The target is a DUF59 domain-containing protein from Bacteroidota.

Target sequence: MIEPKSDIEKDILLALQQVFDPEIPVNIYELGLIYGLEVDKANNVLVTMTLTSPNCPAADQLVEDVKSAVEDVPKVADVDIKIVFEPEWSMKMMSEAALLELGML

Starting binder, a nanobody (VHH) numbered sequentially along its chain: QVQLQESGGGLVQAGGSLRLSCKASGISSSGVLRTWYRQAPGKERELVALIFPNGFTDTVDSVKGRFTISRDNVQNTVYLEMNNLKPEDTAVYYCNAFDLDTKENYWGQGTQVTVSS

Predicted starting complex, target first:
């Protein structure tokens, strides 16, 4: 799980917790889809994230939802989303809260 | 009333294969997370494999490449294909169904898998 280094990063991570995976009913932060968060001194944001499957049919909508959620955070300037598939997402990336939500604890 | 029935366990030599089945009744095949667990004597029950309603599957590292979970929604049955079995795979295997809407867990009674060296 990514930990925030600043107040703006904290607000961005909270916004990401409002975005849900369309196929697994857990927010994308607790699901472990967020691999990186970078904010430059002009408050341009790069979110590095993965998908539960490389061929997810809802991927475009999820990316738009992430971008919109981060753009709504006060003081955020430009937002870019980078999709990666290394490391491959797996269930062990889920937080304890996500495991509980899915009846796995 | 929900019932899960495991089958396909038994005694097999190391390197062998088994296919476990878990037929569910009284619960929908949609909106349900299906999982295989196993428990060896004196150890805690551990997750082995899962399949989500959307078809995504995963397995724990210790069985990756050897075990495959799959399902037949018409029969409301999930399978665990177990290849290249090792003595450390010896356990009682349990299937689980978790209804993502009601948050109810249902368990089968388990099937014994014994792998001899």
């Amino acid at each position: 799980m990514i930990e925030p280094k600043s107040d703006i990063e904290k607000d961005i991570l909270l916004a990401l917790q409002q975005v849900f995976d369309p196929e697994i009913p857990v927010n994308i932060y607790e699901l472990g889809l967020i691999y990186g968060l970078e904010v430059d001194k002009a408050n341009n944001v790069l979110v590095t994230m993965t998908l539960t499957s490389p061929n997810c049919p809802a991927a475009d909508q999820l990316v738009e939802d992430v971008k919109s959620a981060v753009e709504d955070v006060p003081k955020v300037a430009d937002v870019d989303i980078k999709i990666v598939f290394e490391p491959e997402w797996s269930m062990k990336m889920m937080s304890e809260a996500a495991l509980l939500e899915l009846g796995m604890l | 009333q929900v019932q899960l029935q495991e089958s396909g366990g038994g005694l097999v030599q190391a390197g062998g294969s088994l296919r476990l089945s878990c037929k569910a009744s009284g619960i929908s095949s949609s909106g349900v997370l299906r999982t295989w667990y196993r428990q060896a004597p004196g150890k805690e029950r551990e997750l082995v494999a899962l399949i989500f309603p959307n078809g995504f599957t995963d397995t724990v590292d210790s069985v990756k490449g050897r075990f495959t979970i799959s399902r037949d929604n018409v029969q409301n049955t999930v399978y665990l294909e177990m290849n290249n079995l090792k003595p450390e795979d010896t356990a009682v295997y349990y299937c689980n169904a978790f209804d993502l809407d009601t948050k109810e867990n249902y368990w089968g009674q388990g099937t014994q898998v014994t792998v001899s060296s």

All structures are computed, and every reported effect rests on a prediction rather than a measurement.

## Mutant 1

Phe52Val + Phe56Met replaces two aromatic residues in the binder's CDR2: Phe52 lies against target Ile24 and Leu102, and Phe56 against target Trp89. The binder is predicted to end up binding far worse than the starting design. No reliable complex emerges. Valine may be too short to span the hydrophobic patch under Phe52, although the two effects cannot be separated.

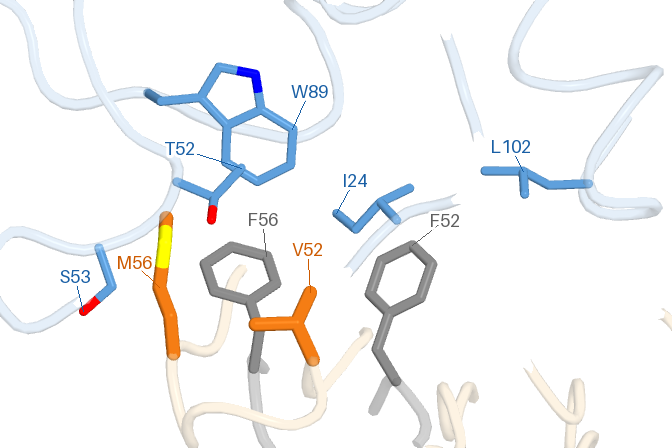
Phe52Val + Phe56Met near target Ile24, Trp89 and Leu102, with old side chains in gray, new ones in orange and target residues in blue. Dashes in these pictures mark polar contacts in a single prediction; the description keeps to bonds found in a majority of the models.

## Mutant 2

Phe56Trp + Asp58Arg changes the CDR2 contact with target Trp89 and the nearby aspartate, which rests on target Ser90 and Met91 and hydrogen-bonds to the Met91 backbone. The pair counts as a heavy predicted loss for binding, and the model cannot place the binder with confidence. Arginine cannot accept a backbone hydrogen bond as a carboxylate does, and tryptophan may add crowding.

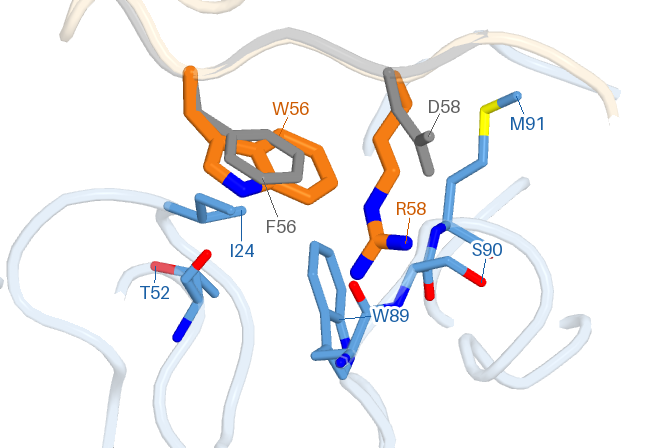
Phe56Trp + Asp58Arg overlaid on the earlier design's pose, near target Trp89, Ser90 and Met91.

## Mutant 3

Leu33Pro + Asp58Tyr alters the binder's CDR1 leucine, which contacts target Met104, and the aspartate bonded to target Met91. The binder's predicted hold on the target loosens greatly. The binding mode is unresolved; proline could distort the start of the binder's strand, and tyrosine may not fit where the small carboxylate sits.

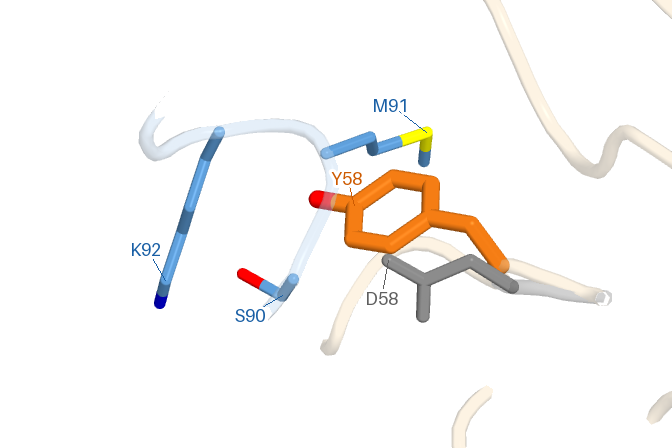
Asp58Tyr overlaid on the earlier design's pose, near target Ser90, Met91 and Lys92.

## Mutant 4

Phe56Leu alone replaces the CDR2 ring that lies against target Trp89. In predicted binding, this mutant outperforms the starting design and becomes the current lead. Leu56 retains Trp89 and adds target Thr52, while new hydrogen bonds join binder Asn54 to target Thr52 and binder Asp58 to target Ser90. A smaller hydrophobic side chain probably lets the loop settle so that its polar neighbors reach their partners.

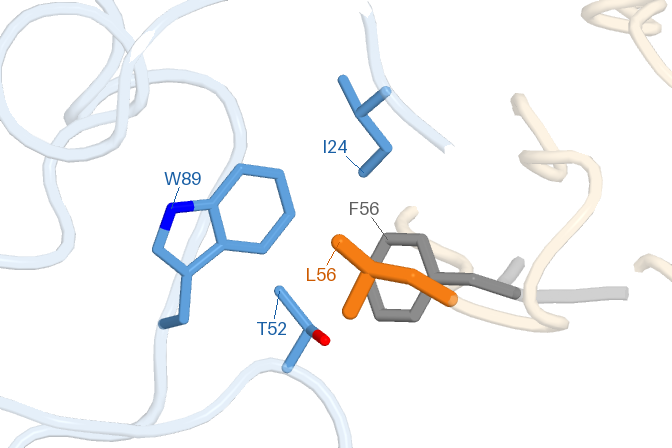
Phe56Leu near target Ile24, Thr52 and Trp89.

## Mutant 5

Leu50Tyr + Phe98Tyr changes CDR2 Leu50, which sits against target Met91 and Met104, and CDR3 Phe98, which covers target Glu101, Leu102 and Gly103. The mutant should bind far less avidly than the current lead, according to the prediction.

Both tyrosines keep these contacts, and Tyr98 bonds to the target's Glu101 backbone. However, binder Asp58 loses its hydrogen bonds to target Ser90 and Met91, and binder Asn54 trades its bond to target Thr52 for one to Glu23. The added bulk may displace CDR2.

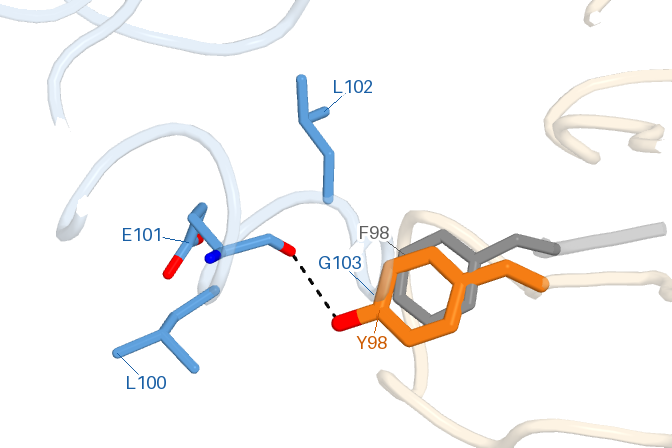
Phe98Tyr near target Glu101, Leu102 and Gly103.

## Mutant 6

Asn54Tyr + Asp58Trp replaces two polar CDR2 residues. Asn54 hydrogen-bonds to target Asp21 and Thr52 and touches Glu23 and Ile24, while Asp58 bonds to target Ser90 and the Met91 backbone. Predicted binding ends up far worse, with no dependable docking arrangement. Large rings are unlikely to reproduce the short-range hydrogen bonds at either site.

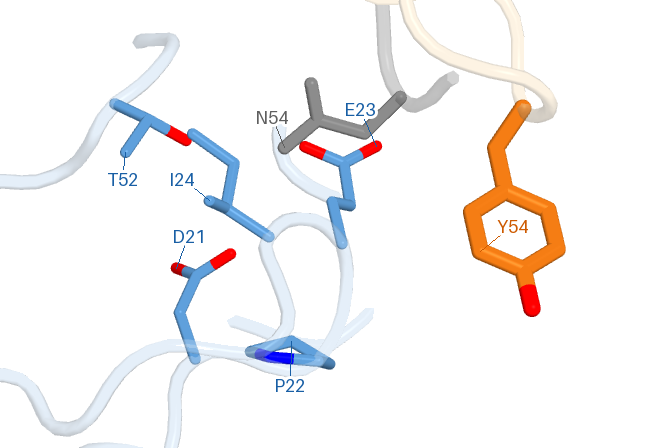
Asn54Tyr near target Asp21, Glu23, Ile24 and Thr52.

## Mutant 7

Leu100Phe + Asn105His acts on CDR3, where Leu100 contacts target Pro25 and Asn105 only grazes target Gly103. The pair is a predicted win for binding, and both substitutions enter the current lead.

Phe100 bridges target Pro25 and Leu102, and His105 rests on target Gly103 and bonds to its backbone. Binder Pro53 gains contact with target Glu23, while binder Phe98 leaves target Glu101. Broader hydrophobic coverage and the new hydrogen bond may both contribute.

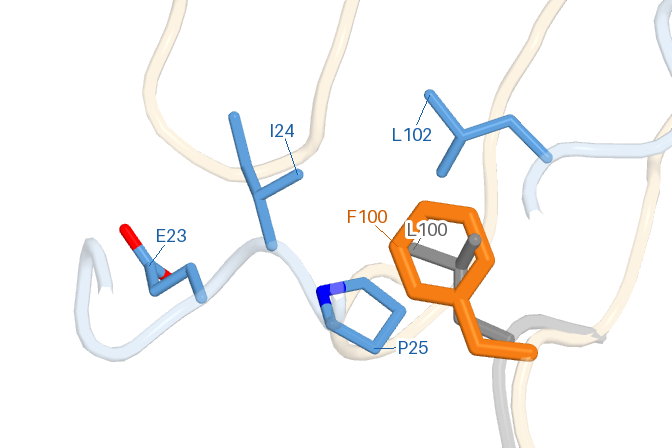
Leu100Phe near target Ile24, Pro25 and Leu102.

## Mutant 8

Leu56Met replaces the CDR2 leucine that contacts target Thr52 and Trp89. The binder's predicted hold is essentially unchanged, and the current lead keeps leucine. Met56 preserves both contacts and also reaches target Leu31, without apparent benefit. The site seems to accept either flexible hydrophobic residue, which points to Phe52Val as the likelier problem in mutant 1.

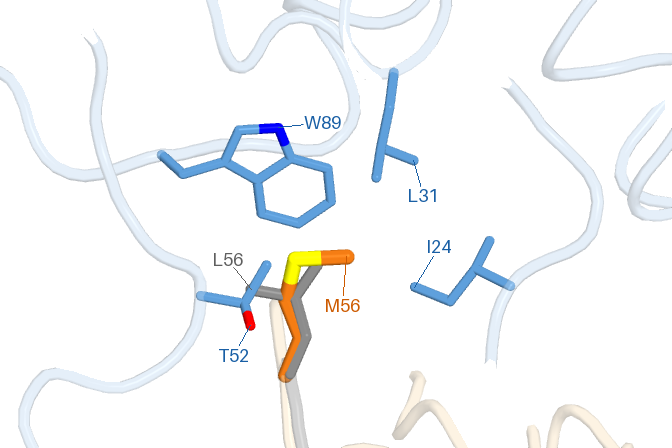
Leu56Met near target Leu31, Thr52 and Trp89.

## Mutant 9

Thr57Ile + Phe100Met changes a CDR2 threonine that just brushes target Trp89 and the CDR3 ring over target Pro25 and Leu102. The mutant underperforms the current lead in predicted binding.

Ile57 remains peripheral, and Met100 keeps both partners while adding target Ile24. Binder residues 52, 54 and 56 also gain contacts, so the contacts do not explain the decline. A rigid ring may simply suit position 100 better than a flexible chain.

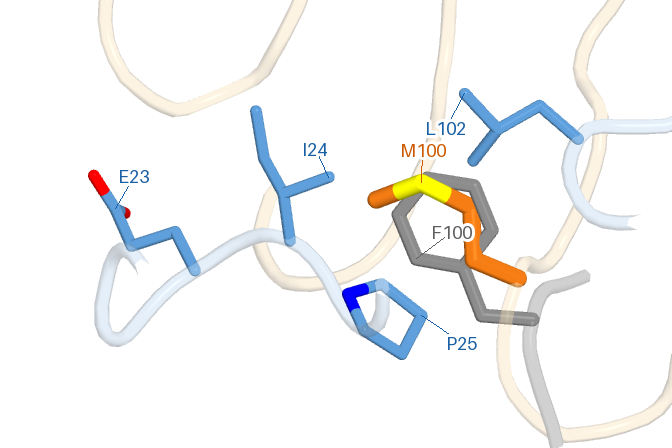
Phe100Met near target Ile24, Pro25 and Leu102.

## Mutant 10

Thr57Ser + Asp99Thr alters the CDR2 threonine at the edge of target Trp89 and a CDR3 aspartate with no persistent target contact. The mutant is expected to bind more avidly than the current lead and takes its place, carrying both substitutions forward.

Ser57 still only skims Trp89, and Thr99 makes no stable contact, so the gain has no visible explanation at the interface. Altered loop preferences, or removal of a negative charge near an acidic target, are possibilities.

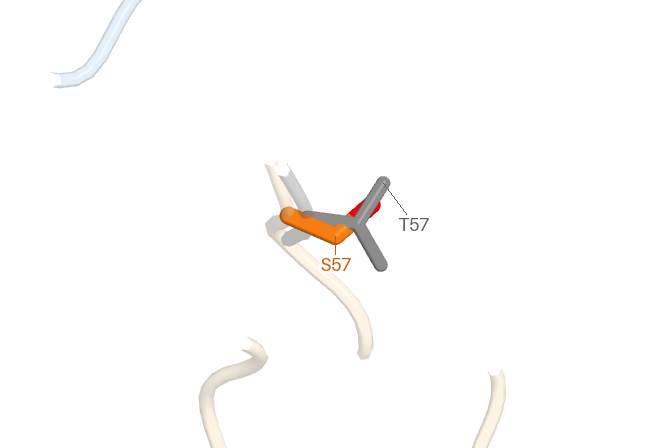
Thr57Ser, with no target residue close enough to be drawn.

## Mutant 11

Asp58Gly + Phe100Trp removes the CDR2 side chain bonded to target Ser90 and Met91 and enlarges the CDR3 ring on target Pro25 and Leu102. The binder ends up with worse predicted binding.

Gly58 makes only glancing contact with target Trp89 and Met91, whereas Trp100 spreads onto target Glu23 and Ile24 as well as its previous partners. The wider coverage probably does not repay the lost hydrogen bonds, though tryptophan is not tested alone.

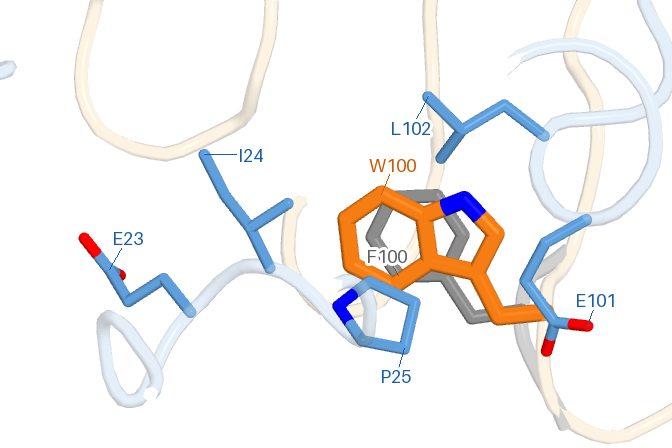
Phe100Trp near target Glu23, Ile24, Pro25 and Leu102.

## Mutant 12

Phe52Leu + Leu56His changes the CDR2 residues that contact target Ile24 and Leu102, and target Thr52 and Trp89, respectively. This combination is a predicted loss for binding.

Leu52 keeps Ile24 but exchanges Leu102 for Trp89. His56 extends to target Leu33 and Leu51, and binder Asn54 loses its bond to target Thr52. Giving up Leu102 and placing a polar ring among hydrophobic residues could each be costly.

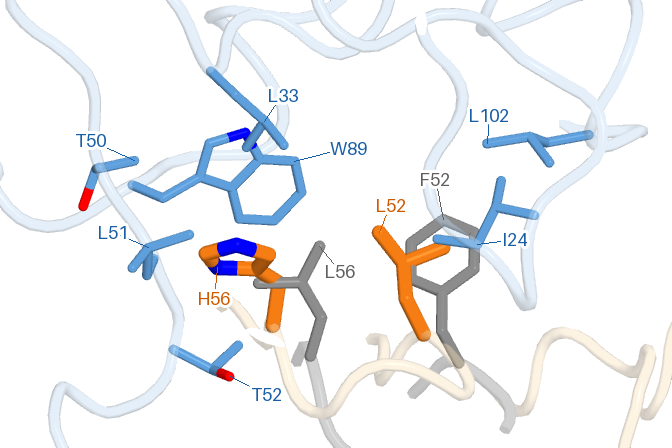
Phe52Leu + Leu56His near target Ile24, Leu33, Thr52, Trp89 and Leu102.

## Mutant 13

Leu50Asp + Phe98Arg introduces charges at the CDR2 leucine on target Met91 and Met104 and the CDR3 phenylalanine on target Leu102 and Gly103. The modelled hold loosens drastically, and no credible bound structure is obtained. Burying charged groups against these largely nonpolar surfaces would likely carry a high desolvation cost.

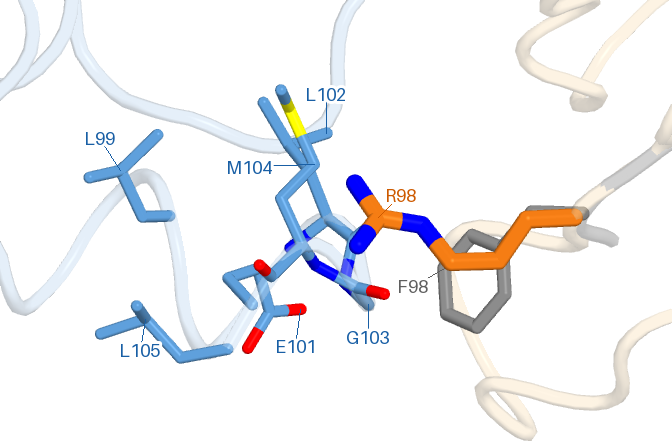
Phe98Arg overlaid on the earlier design's pose, near target Glu101, Leu102, Gly103 and Met104.

## Mutant 14

Thr59Gln + Phe98Leu replaces a CDR2 threonine in marginal contact with target Met91 and the CDR3 ring over target Leu102 and Gly103. Predicted binding falls short of the current lead's.

Gln59 stays marginal. Leu98 only grazes target Leu102, Gly103 and Met104, and binder His105 no longer rests on Gly103. Glycine leaves the target backbone exposed, and a flat ring probably covers it better than a branched chain does.

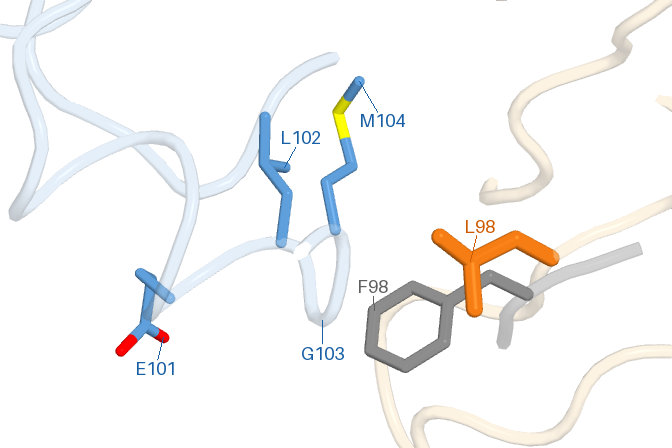
Phe98Leu near target Leu102, Gly103 and Met104.

## Mutant 15

Phe52Trp + Phe98Leu changes two binder rings that share target Leu102; Phe52 also touches target Ile24, and Phe98 target Gly103. The mutant is predicted to bind less avidly than the current lead.

Trp52 adds target Pro25, Leu31 and Met94, but Leu98 retains only Leu102. Binder Phe100 loses Leu102, and binder His105 bonds to that residue's backbone while no longer resting on Gly103. As in mutant 14, Leu98 accompanies thinner CDR3 packing, so tryptophan need not be at fault.

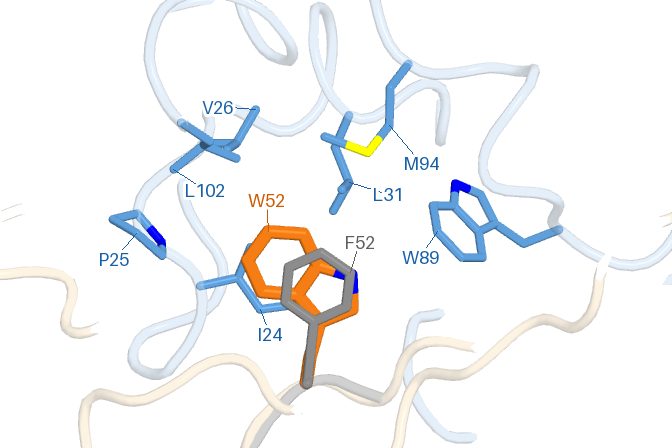
Phe52Trp near target Ile24, Pro25, Leu31, Met94 and Leu102.

## Mutant 16

Phe52Arg + Asp58Lys places positive charges at the CDR2 positions facing target Ile24 and Leu102, and target Ser90 and Met91. The binder ends up binding far worse in the prediction, and its position on the target is uncertain. Although the target is acidic overall, these sites appear to need a hydrophobic group and a hydrogen-bond acceptor, respectively.

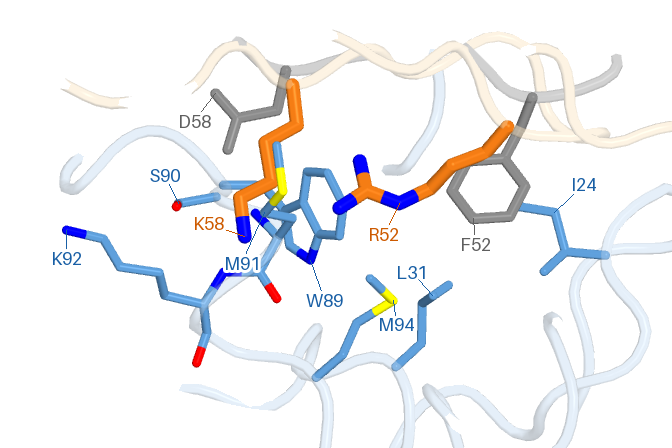
Phe52Arg + Asp58Lys overlaid on the earlier design's pose, near target Ile24, Ser90, Met91 and Lys92.

## Mutant 17

Asp58Glu + Lys103Arg conserves both charges: CDR2 Asp58 bonds to target Ser90 and Met91, and CDR3 Lys103 forms a salt bridge with target Glu101. The pair rates as a major predicted loss for binding.

Glu58 preserves the hydrogen bonds, and Arg103 keeps the salt bridge while adding packing and a backbone bond to Glu101. The contacts do not account for the result, though glutamate's extra methylene might strain a site fitted to aspartate.

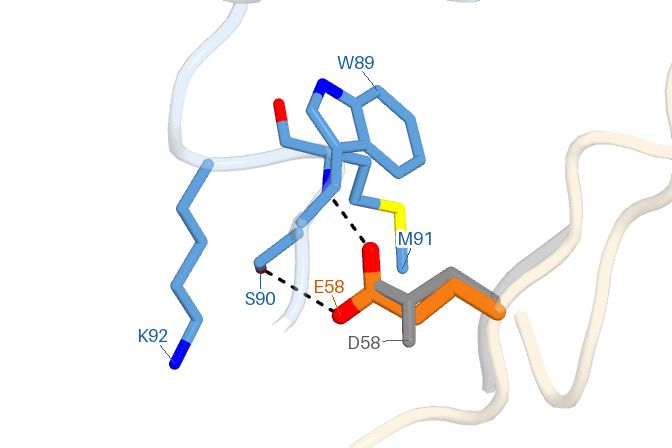
Asp58Glu near target Ser90, Met91 and Lys92.

## Mutant 18

Leu50Tyr + Phe98Leu enlarges the CDR2 residue on target Met91 and Met104 and shrinks the CDR3 residue on target Leu102 and Gly103. The predicted hold on the target loosens sharply.

Tyr50 keeps both methionines and bonds to the Met91 backbone, and framework Tyr37 bonds to the target's Gly103 backbone. Leu98 contacts only Leu102, however, and binder Pro53 and Asn54 lose interactions with target Asp21, Glu23 and Ile24. Both Tyr50 mutants disturb CDR2, suggesting that this residue is too bulky.

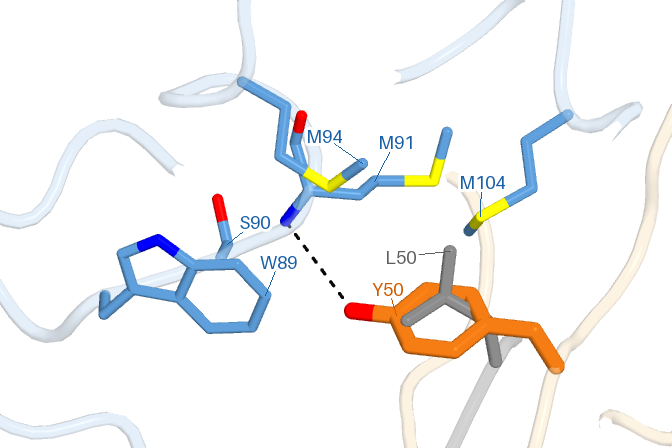
Leu50Tyr near target Met91, Met94 and Met104.

## Mutant 19

Leu56Phe + Phe100Gly restores the original ring beside target Thr52 and Trp89 and removes the CDR3 side chain on target Pro25 and Leu102. The mutant greatly underperforms the current lead in predicted binding.

Phe56 also reaches target Leu31, Leu33 and Leu51, but Gly100 scarcely meets Pro25. Binder Leu33 loses target Met104, and binder Asn54 loses target Glu23. Reversing the favorable substitution of mutant 4 and stripping a hydrophobic contact probably both contribute.

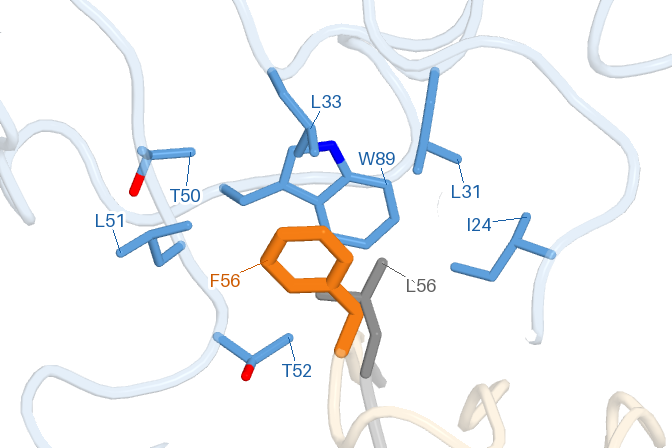
Leu56Phe near target Leu31, Leu33, Leu51, Thr52 and Trp89.

## Final design and target preferences

The best design is mutant 10, which carries Phe56Leu + Thr57Ser + Asp99Thr + Leu100Phe + Asn105His. Its interface is modelled with confidence, and its predicted binding is far better than that of the starting design.

Final sequence: QVQLQESGGGLVQAGGSLRLSCKASGISSSGVLRTWYRQAPGKERELVALIFPNGLSDTVDSVKGRFTISRDNVQNTVYLEMNNLKPEDTAVYYCNAFTFDTKEHYWGQGTQVTVSS

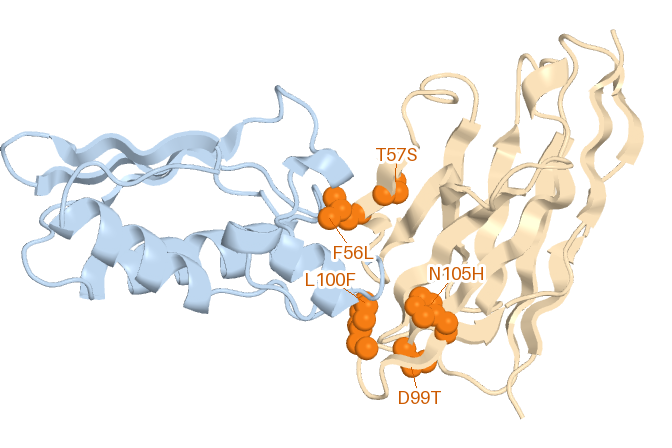
The final complex, with the target in pale blue, the binder in pale orange and side chains that differ from the start as orange spheres.

The predictions favor three binder phenylalanines around target Leu102: Phe52 extends to Ile24, Phe98 to Gly103 and Phe100 to Pro25. They favor leucine at binder position 50, against target Met91 and Met104, which are also contacted by the binder's Leu47 and Leu33, respectively. Position 56, beside target Thr52 and Trp89, does best with leucine or methionine, and is the only position whose preference rests on single substitutions.

The favored polar residues are small in CDR2: Asn54 bonds to target Asp21 and Thr52, and Asp58 to target Ser90 and the Met91 backbone. Every mutant that replaces Asp58 fares worse, although each has a second substitution. The best design also pairs binder His105 with the target's Gly103 backbone and retains salt bridges from binder Asp61 to target Lys92 and from binder Lys103 to target Glu101. Ser57 and Thr99 are favored together for reasons that remain unclear.

The predictions argue against charges at binder positions 50, 52 and 98, tyrosine at 50, rings at 54, 56 and 58, and loss of the rings at 52, 98 and 100. Additional contacts often fail to improve predicted binding, particularly when they come at the expense of the CDR2 hydrogen bonds or the packing around target Leu102.